# Questions and answers on a three-helix minibinder against a GatB/YqeY domain protein

## The starting design and how it sits

The target is a GatB/YqeY domain-containing protein from Candidatus Magasanikbacteria; the sequence used may be one domain of it. Nobody has measured how tightly any of these designs bind: the structures and the verdicts on binding are all computed.

Target sequence: MGLKDQLNQEYVVAMKAKNEHTVSVVRMLKTAIKNQEIETGHELSEEELHAVVRRLIKQSQDALQDFERGGRADLADAARAEIAQLQTYAPVPLSEDQILVFIDECIAETGVKSAADVGKVMGSIMKKIGSRADGTIVRMLLTKRLSS

Starting binder, 72 residues: DEEASELVERLVDRYLRRRRAALAAGDPEALRRATRDFRRDAARAVRELAGDDPELRRLLLREFEWILRRYQ

Predicted starting complex, target first:
Amino acid sequence: MGLKDQLNQEYVVAMKAKNEHTVSVVRMLKTAIKNQEIETGHELSEEELHAVVRRLIKQSQDALQDFERGGRADLADAARAEIAQLQTYAPVPLSEDQILVFIDECIAETGVKSAADVGKVMGSIMKKIGSRADGTIVRMLLTKRLSS
Amino acid sequence: DEEASELVERLVDRYLRRRRAALAAGDPEALRRATRDFRRDAARAVRELAGDDPELRRLLLREFEWILRRYQ
Repeated sequence: MGLKDQLNQEYVVAMKAKNEHTVSVVRMLKTAIKNQEIETGHELSEEELHAVVRRLIKQSQDALQDFERGGRADLADAARAEIAQLQTYAPVPLSEDQILVFIDECIAETGVKSAADVGKVMGSIMKKIGSRADGTIVRMLLTKRLSS
Repeated sequence: DEEASELVERLVDRYLRRRRAALAAGDPEALRRATRDFRRDAARAVRELAGDDPELRRLLLREFEWILRRYQ
């Protein structure tokens, strides 16, 4: 079942349960998706849908940082809850083993053998895996792999 | 309810399409009309969906106000 269908179902359930937090986050995400579809002129692919989720997470993280700087604990708490809920819609991350498969593939393709070339290989790896792994984690695993 | 979800979807879709058209045309009066019509449509949808339920009414009003703050 795709993300849009999941969101439609969750919205109905949350409305019936009067789960204010979930209704708000799901509507936020559904609205951002619709706006993006209007702007692009086509129905979003699953990868494009996940990009919308990531963008909203980033926006909420930026807002959280501002609220913390301004001492607004109430708004910061709300932003943290928002981020946590949005993260449930992010793609299932690749396991460490799955990331290592892509790392080994890119090492073989590029012929990289040392930490001096990590940045070059990182670009190739991130092109293949996109949002399915944190770049910091991938860099850590790549560096460890090249040091073995 | 799926019918309730469809009502909200239709009014948000109409608003966002009118908003984009107004912005593309550089027409601030059209943008104001789109916003005004959305506020009216949202208020009507809240009455239809929430009825006499004050918790559901407040929940829906917060949802629509978030959209206005983000997009108007």

The binder is modelled as three helices, and helices 1 and 3 do the touching. On helix 1, Glu9 forms salt bridges with the target's Arg27, Lys30 and Lys34, Asp13 pairs with Lys34, and Leu16 lies against Lys34, Asn35 and Ile38. On helix 3, Leu59 covers the target's Met15, Lys18, Glu20 and Val23, Arg58 and Arg62 pair with Glu20, and Glu63 pairs with Arg27. Trp66 rests on Met28, and Tyr71 on Thr31 and Asn35. The target surface is therefore mixed: mostly basic along one stretch, acidic at Glu20 and Glu39, and greasy in between. Each mutant below is compared with the parent sequence, meaning the best design so far.

## The far end of helix 1 and the middle of helix 3

Q: Binder residue Arg20, late in helix 1, lies against the target's Ile38 and Glu39. Explain what p.Arg20His does to the binding of the binder.

A: It is predicted to enhance binding, and this mutant becomes the parent sequence. His20 still rests on Ile38 and Glu39, and Asp1 of the binder comes to lie on the target's Lys16. The contacts at position 20 are the same as before, so they don't explain the gain; a more compact side chain that stays polar may simply suit this mixed spot.

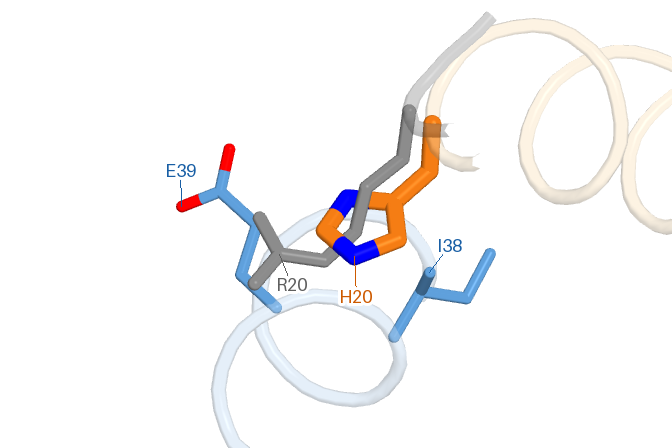
Close-up of p.Arg20His, with the old side chain in gray, the new one in orange, and the target's Ile38 and Glu39 in blue. The close-ups each come from a single predicted structure, whose polar contacts are dashed; the description keeps to bonds found in a majority of the models.

Q: Leu60, in helix 3, sits against the target's Met15. Is p.Leu60Tyr likely to make the binder stickier toward the target?

A: Yes, it is predicted to be stickier, and the substitution is carried forward. Tyr60 keeps the contact with Met15. Around it, Leu59 touches the target's Glu20 but lets go of Val23, and Asp1 loses Lys16. A likely reason is that the larger aromatic side chain offers Met15 more surface.

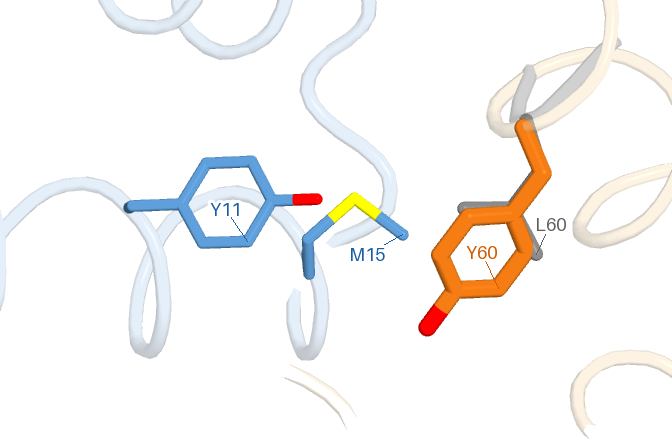
Close-up of p.Leu60Tyr, with the target's Tyr11 and Met15.

## The contact face of helix 1

Q: Val12 makes only light contact with the target's Arg27, Thr31 and Lys34. Tell me if p.Val12Asp compromises binding.

A: Yes, binding is expected to be badly compromised, and the parent sequence stays as it was. The model no longer settles on a trustworthy placement for this mutant, so there are no new contacts to read. The substitution puts a charge where a small greasy side chain had been, and the inference is that this spot doesn't tolerate it, even with basic target residues nearby.

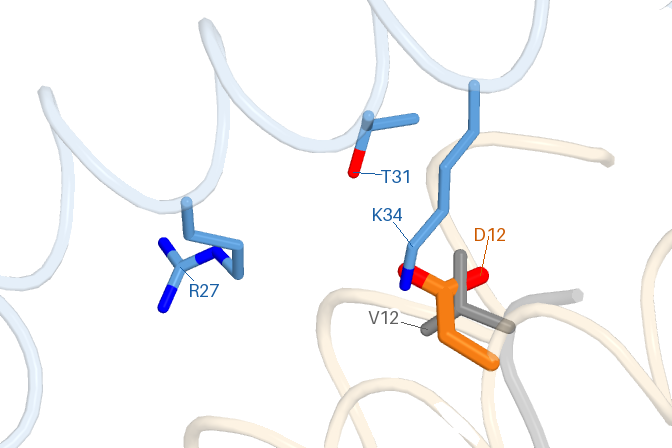
Close-up of p.Val12Asp, with the target's Arg27, Thr31 and Lys34.

Q: Position 20 comes up again, now holding the histidine that lies on the target's Ile38 and Glu39. Is p.His20Phe a neutral change as far as binding goes?

A: No, it is predicted to be detrimental, and His20 is kept. Phe20 touches the same two target residues, so the contacts alone don't account for the loss. Phenylalanine is aromatic like histidine but has no polar group, which may be a poorer match beside the acidic Glu39.

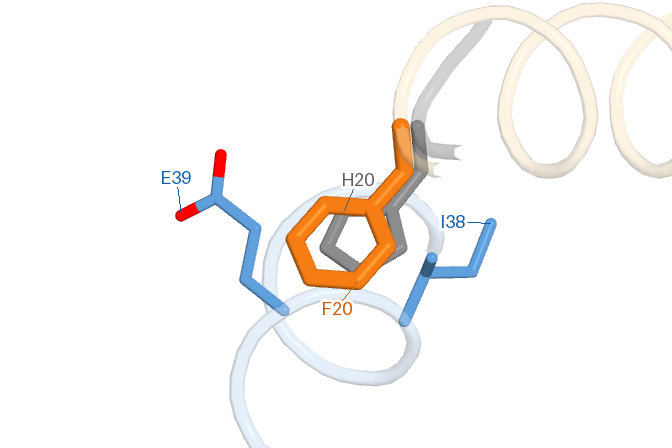
Close-up of p.His20Phe, with the target's Ile38 and Glu39.

Q: Leu16, one turn before position 20, rests on the target's Lys34 and Asn35. Tell me whether the p.Leu16Ile variant gains or loses affinity for the target.

A: It is predicted to lose affinity, and by a large margin; the parent sequence is unchanged. As with p.Val12Asp, the model finds no placement it can stand behind. Isoleucine is about as greasy and as large as leucine, so the inference is that the side chain's shape matters here, though no contacts are available to confirm it.

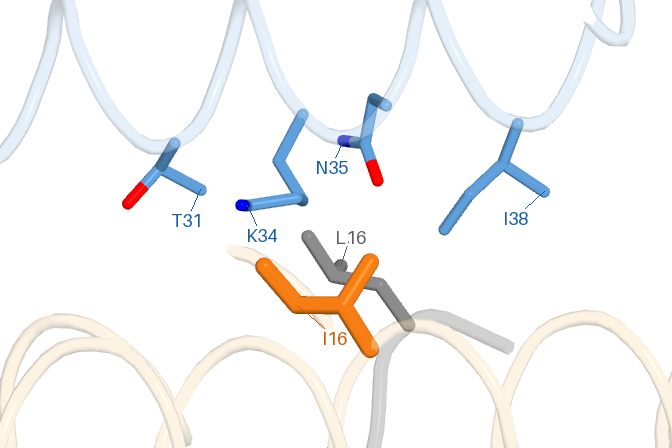
Close-up of p.Leu16Ile, with the target's Thr31, Lys34, Asn35 and Ile38.

Q: Asp13 lies against the target's Lys34 and forms a salt bridge with it. Explain what p.Asp13Gln does to the binding of the binder.

A: It is predicted to impair binding, so Asp13 remains. Gln13 still lies on Lys34 and makes a hydrogen bond to it, but the salt bridge is gone. Glutamine is polar yet uncharged, and the probable cost is the lost attraction between opposite charges.

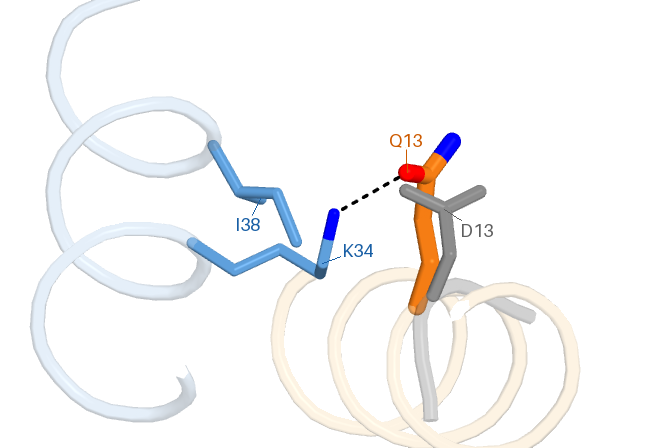
Close-up of p.Asp13Gln, with the target's Lys34 and Ile38.

## The center of helix 3 and the acid on helix 1

Q: Leu59, in helix 3, covers the target's Met15, Lys18 and Glu20. Is p.Leu59Gly likely to make the binder stickier toward the target?

A: No, it is predicted to be much less sticky, and the parent sequence stands. Gly59 has only a faint contact with the target's Arg27. Elsewhere, Glu9 loses its salt bridges with Arg27 and Lys34, and Asp53 loses its own with Lys18. Glycine has no side chain to cover the greasy patch, which probably loosens the interface well beyond this one position.

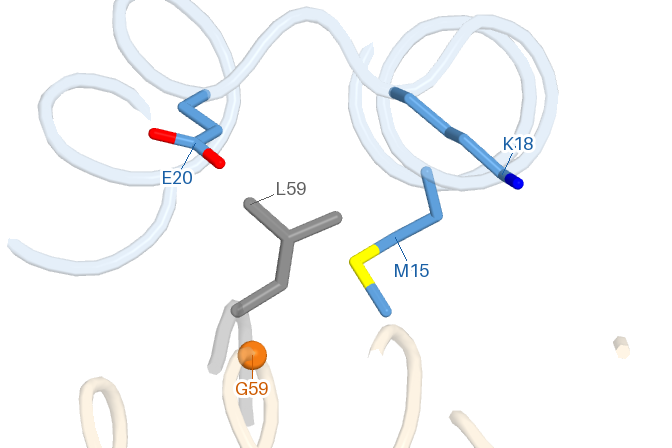
Close-up of p.Leu59Gly, with the target's Met15, Lys18 and Glu20.

Q: Three substitutions now come together. Glu9 bridges to the target's Arg27, Lys30 and Lys34; Ala45, on helix 2, has no steady contact with the target; Ile67, on helix 3, rests on Arg27. Tell me if p.Glu9Asp, p.Ala45Leu and p.Ile67Val compromise binding.

A: No, binding is predicted to stay intact, at about the same level, and the parent sequence is kept. Asp9 holds Arg27 and Lys30 but not Lys34, Leu45 still touches nothing on the target, and Val67 stays on Arg27. Leu16 also reaches Thr31, while Arg17 comes close to Lys34, a like charge. Each new side chain resembles the old one in charge or greasiness, which may be why little changes, but the separate effects can't be told apart.

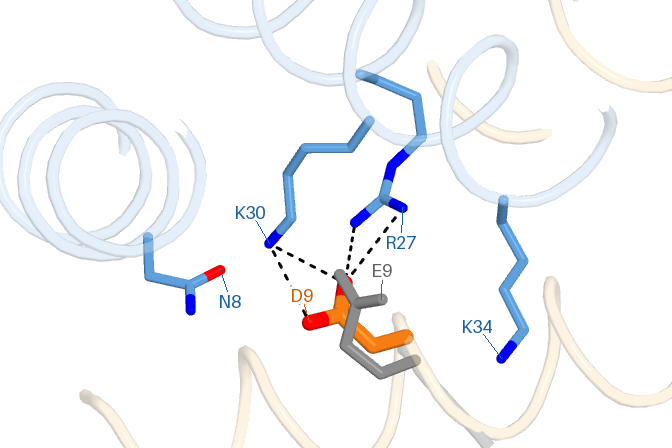
Close-up of p.Glu9Asp, with the target's Asn8, Arg27, Lys30 and Lys34.

Q: Arg70, near the end of helix 3, only grazes the target's Gln59. Is p.Arg70Leu a neutral change as far as binding goes?

A: No, it is predicted to be strongly detrimental, and Arg70 stays. Leu70 grazes Met28 instead, and the salt bridge between the binder's Glu55 and the target's Lys18 disappears. Contacts this faint don't explain so large a loss, and the cause remains open.

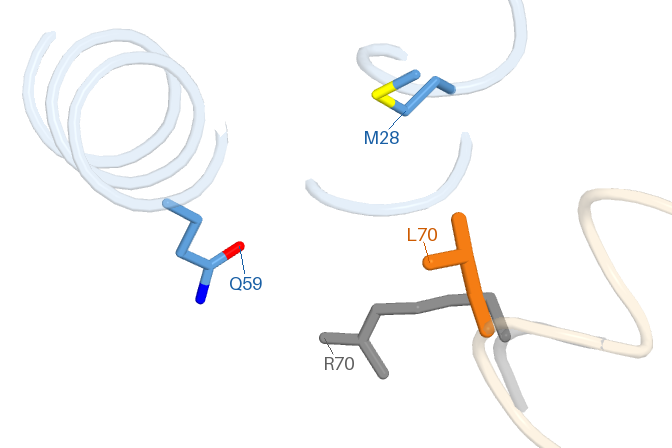
Close-up of p.Arg70Leu, with the target's Met28 and Gln59.

Q: The substitutions at positions 9 and 45 return, this time with one at Leu59, which lies on the target's Met15, Lys18 and Glu20. Tell me whether the p.Glu9Asp, p.Ala45Leu and p.Leu59Ile variant gains or loses affinity for the target.

A: It is predicted to gain affinity, and all three substitutions enter the parent sequence. Ile59 keeps its contacts and adds Val23. Asp9 again holds Arg27 and Lys30, and Leu45 again touches nothing. Val12 and Leu16 both reach Thr31, Arg17 sits near the like-charged Lys34, and the bridge from Glu55 to Lys18 is lost. The extra greasy contact with Val23 may help, but no mutant tests p.Leu59Ile alone, so the credit stays shared.

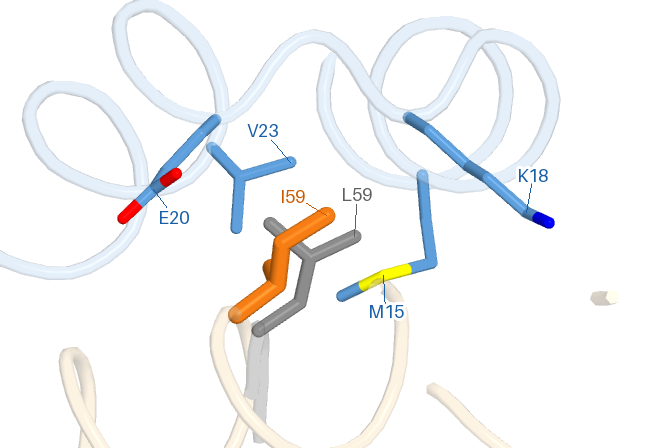
Close-up of p.Leu59Ile, with the target's Met15, Lys18, Glu20 and Val23.

## The first turns of helix 1

Q: Ser5 sits against the target's Tyr11. Explain what p.Ser5Thr does to the binding of the binder.

A: It is predicted to leave binding about unchanged, and Ser5 is retained. Thr5 stays on Tyr11, while Leu56 on helix 3 loses its contact with Met15. Serine and threonine are both small and carry a hydroxyl group, so a similar result is unsurprising.

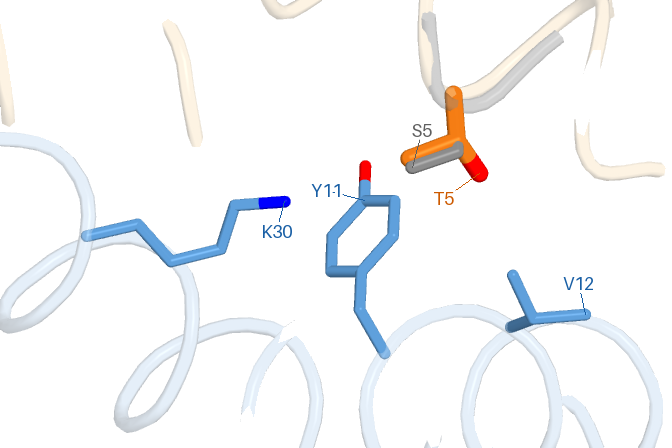
Close-up of p.Ser5Thr, with the target's Tyr11, Val12 and Lys30.

Q: Asp9, now part of the parent sequence, forms salt bridges with the target's Arg27 and Lys30. Is p.Asp9Gly likely to make the binder stickier toward the target?

A: No, it is predicted to be less sticky, and Asp9 is kept. Gly9 has just a slight contact with Arg27, and both salt bridges vanish. The likely reason is the loss of a negative charge facing two basic residues.

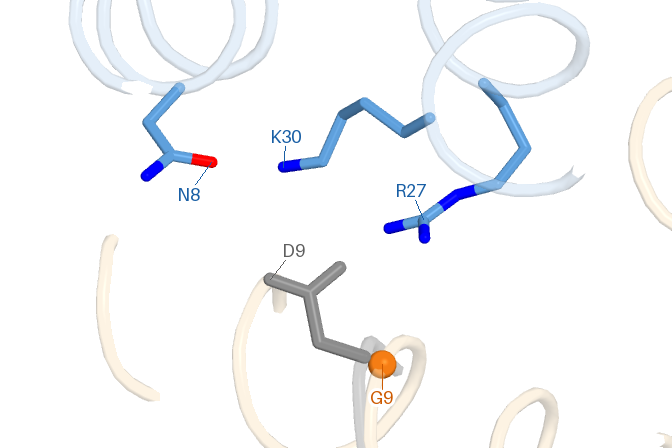
Close-up of p.Asp9Gly, with the target's Asn8, Arg27 and Lys30.

## Helix 3 and its partners across the interface

Q: Three neighbors on helix 3 change at once. Arg58 bridges to the target's Glu20; Ile59 covers Met15, Lys18, Glu20 and Val23; Glu63 hydrogen-bonds to Tyr11, bridges to Arg27 and also touches Val23. Tell me if p.Arg58Ile, p.Ile59Tyr and p.Glu63Arg compromise binding.

A: Yes, binding is predicted to be severely compromised, and the parent sequence is unchanged. The binder is modelled in a different position, with Tyr59 against the target's Asp66, Arg63 against its Phe67, and Ile58 touching nothing steadily. The trio removes charges that matched Glu20 and Arg27, which may be why the original placement is abandoned; which substitution matters most can't be said.

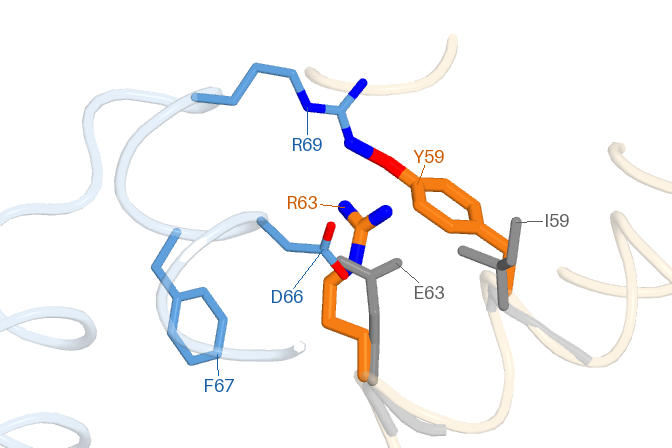
Close-up of p.Glu63Arg and p.Ile59Tyr, with the old binder laid onto the new pose and the target's Asp66, Phe67 and Arg69.

Q: Tyr60 rests on the target's Met15. Is p.Tyr60Asp a neutral change as far as binding goes?

A: No, it is predicted to be detrimental, and Tyr60 remains. Asp60 hardly reaches Met15, Leu56 and Ile59 also lose that residue, and Leu16 loses Thr31. A small charged side chain is probably a poor partner for greasy Met15.

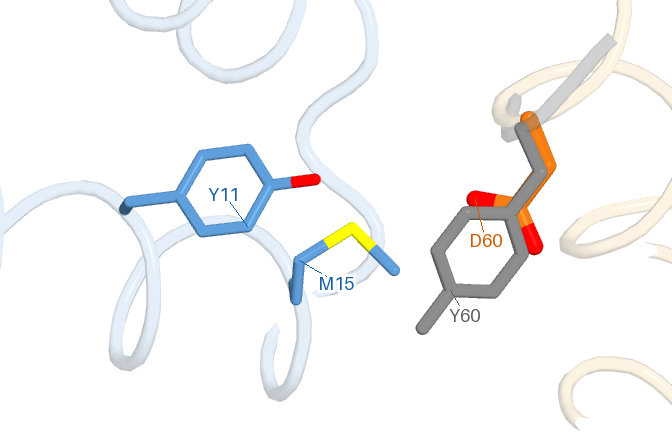
Close-up of p.Tyr60Asp, with the target's Tyr11 and Met15.

Q: Arg58 pairs with the target's Glu20. Tell me whether the p.Arg58Lys variant gains or loses affinity for the target.

A: Neither; affinity is predicted to be about the same, and Arg58 is kept. Lys58 forms a salt bridge with Glu20 too. Both side chains are positively charged, which appears to be enough here.

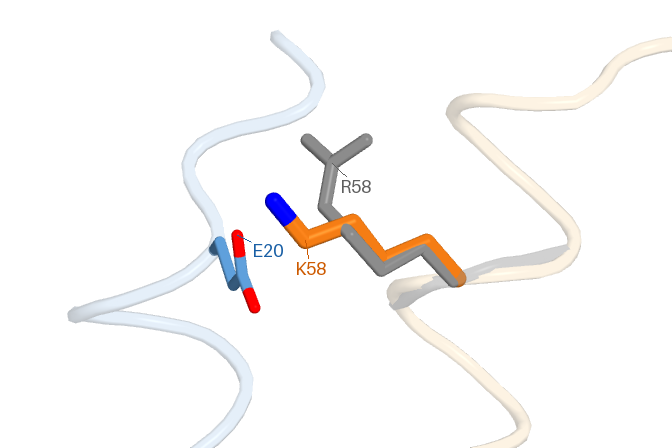
Close-up of p.Arg58Lys, with the target's Glu20.

Q: Another trio spans both helices. Asp13 lies on the target's Lys34, Trp66 on Met28 and Thr31, and Ile67 on Arg27. Explain what p.Asp13Glu, p.Trp66Val and p.Ile67Gln do to the binding of the binder.

A: They are predicted to leave binding about unchanged, so the parent sequence stands. Glu13 forms a salt bridge with Lys34, and Gln67 touches Arg27 and Thr31, with a hydrogen bond to Thr31. Val66 merely skims Ser24, Arg70 picks up Met28, and Glu63 loses Val23. New polar contacts may offset the lost tryptophan surface, but the trio hides each separate effect.

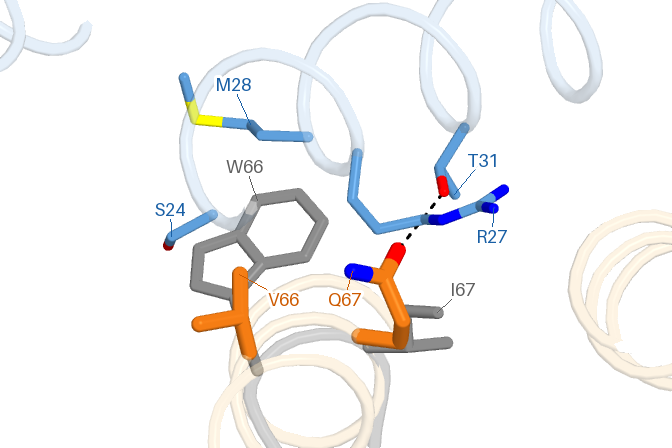
Close-up of p.Ile67Gln and p.Trp66Val, with the target's Ser24, Arg27, Met28 and Thr31.

## The best design and what this target wants

The best design carries p.Glu9Asp, p.Arg20His, p.Ala45Leu, p.Leu59Ile and p.Leu60Tyr, and is predicted to bind far better than the starting one.

Best binder: DEEASELVDRLVDRYLRRRHAALAAGDPEALRRATRDFRRDAARLVRELAGDDPELRRIYLREFEWILRRYQ

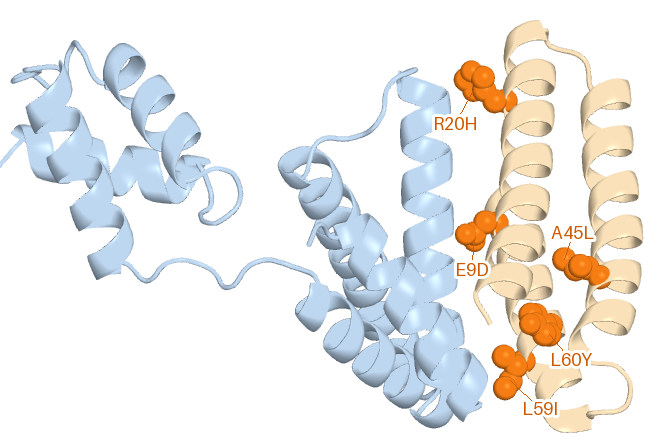
The whole final complex, target in pale blue and binder in pale orange, with the side chains that differ from the start shown as orange spheres.

Q: What does this target want from a binder?

A: The predictions favor matching its charges and covering its greasy patches. Along helix 1, position 9 wants an acid facing Arg27 and Lys30, and position 13 an acid facing Lys34; glycine at 9 and uncharged glutamine at 13 both look worse. Position 12 should stay greasy, and position 16 should stay leucine, since even isoleucine is predicted to fail. Position 20 does best with histidine, ahead of arginine and phenylalanine, for reasons the contacts leave unclear.

On helix 3, position 59 needs a greasy side chain over Met15; isoleucine looks promising, though it was never tested alone, and glycine should be avoided. Position 60 favors tyrosine over leucine, and aspartate is a poor choice. Position 58 wants a positive charge for Glu20, with arginine and lysine about equal. Glu63 is best left facing Arg27, although the evidence comes only from a combined change. Arg70 is also worth keeping, even though its role is unexplained. Positions 5 and 67 look more forgiving of similar side chains, with position 67 tested only in combination.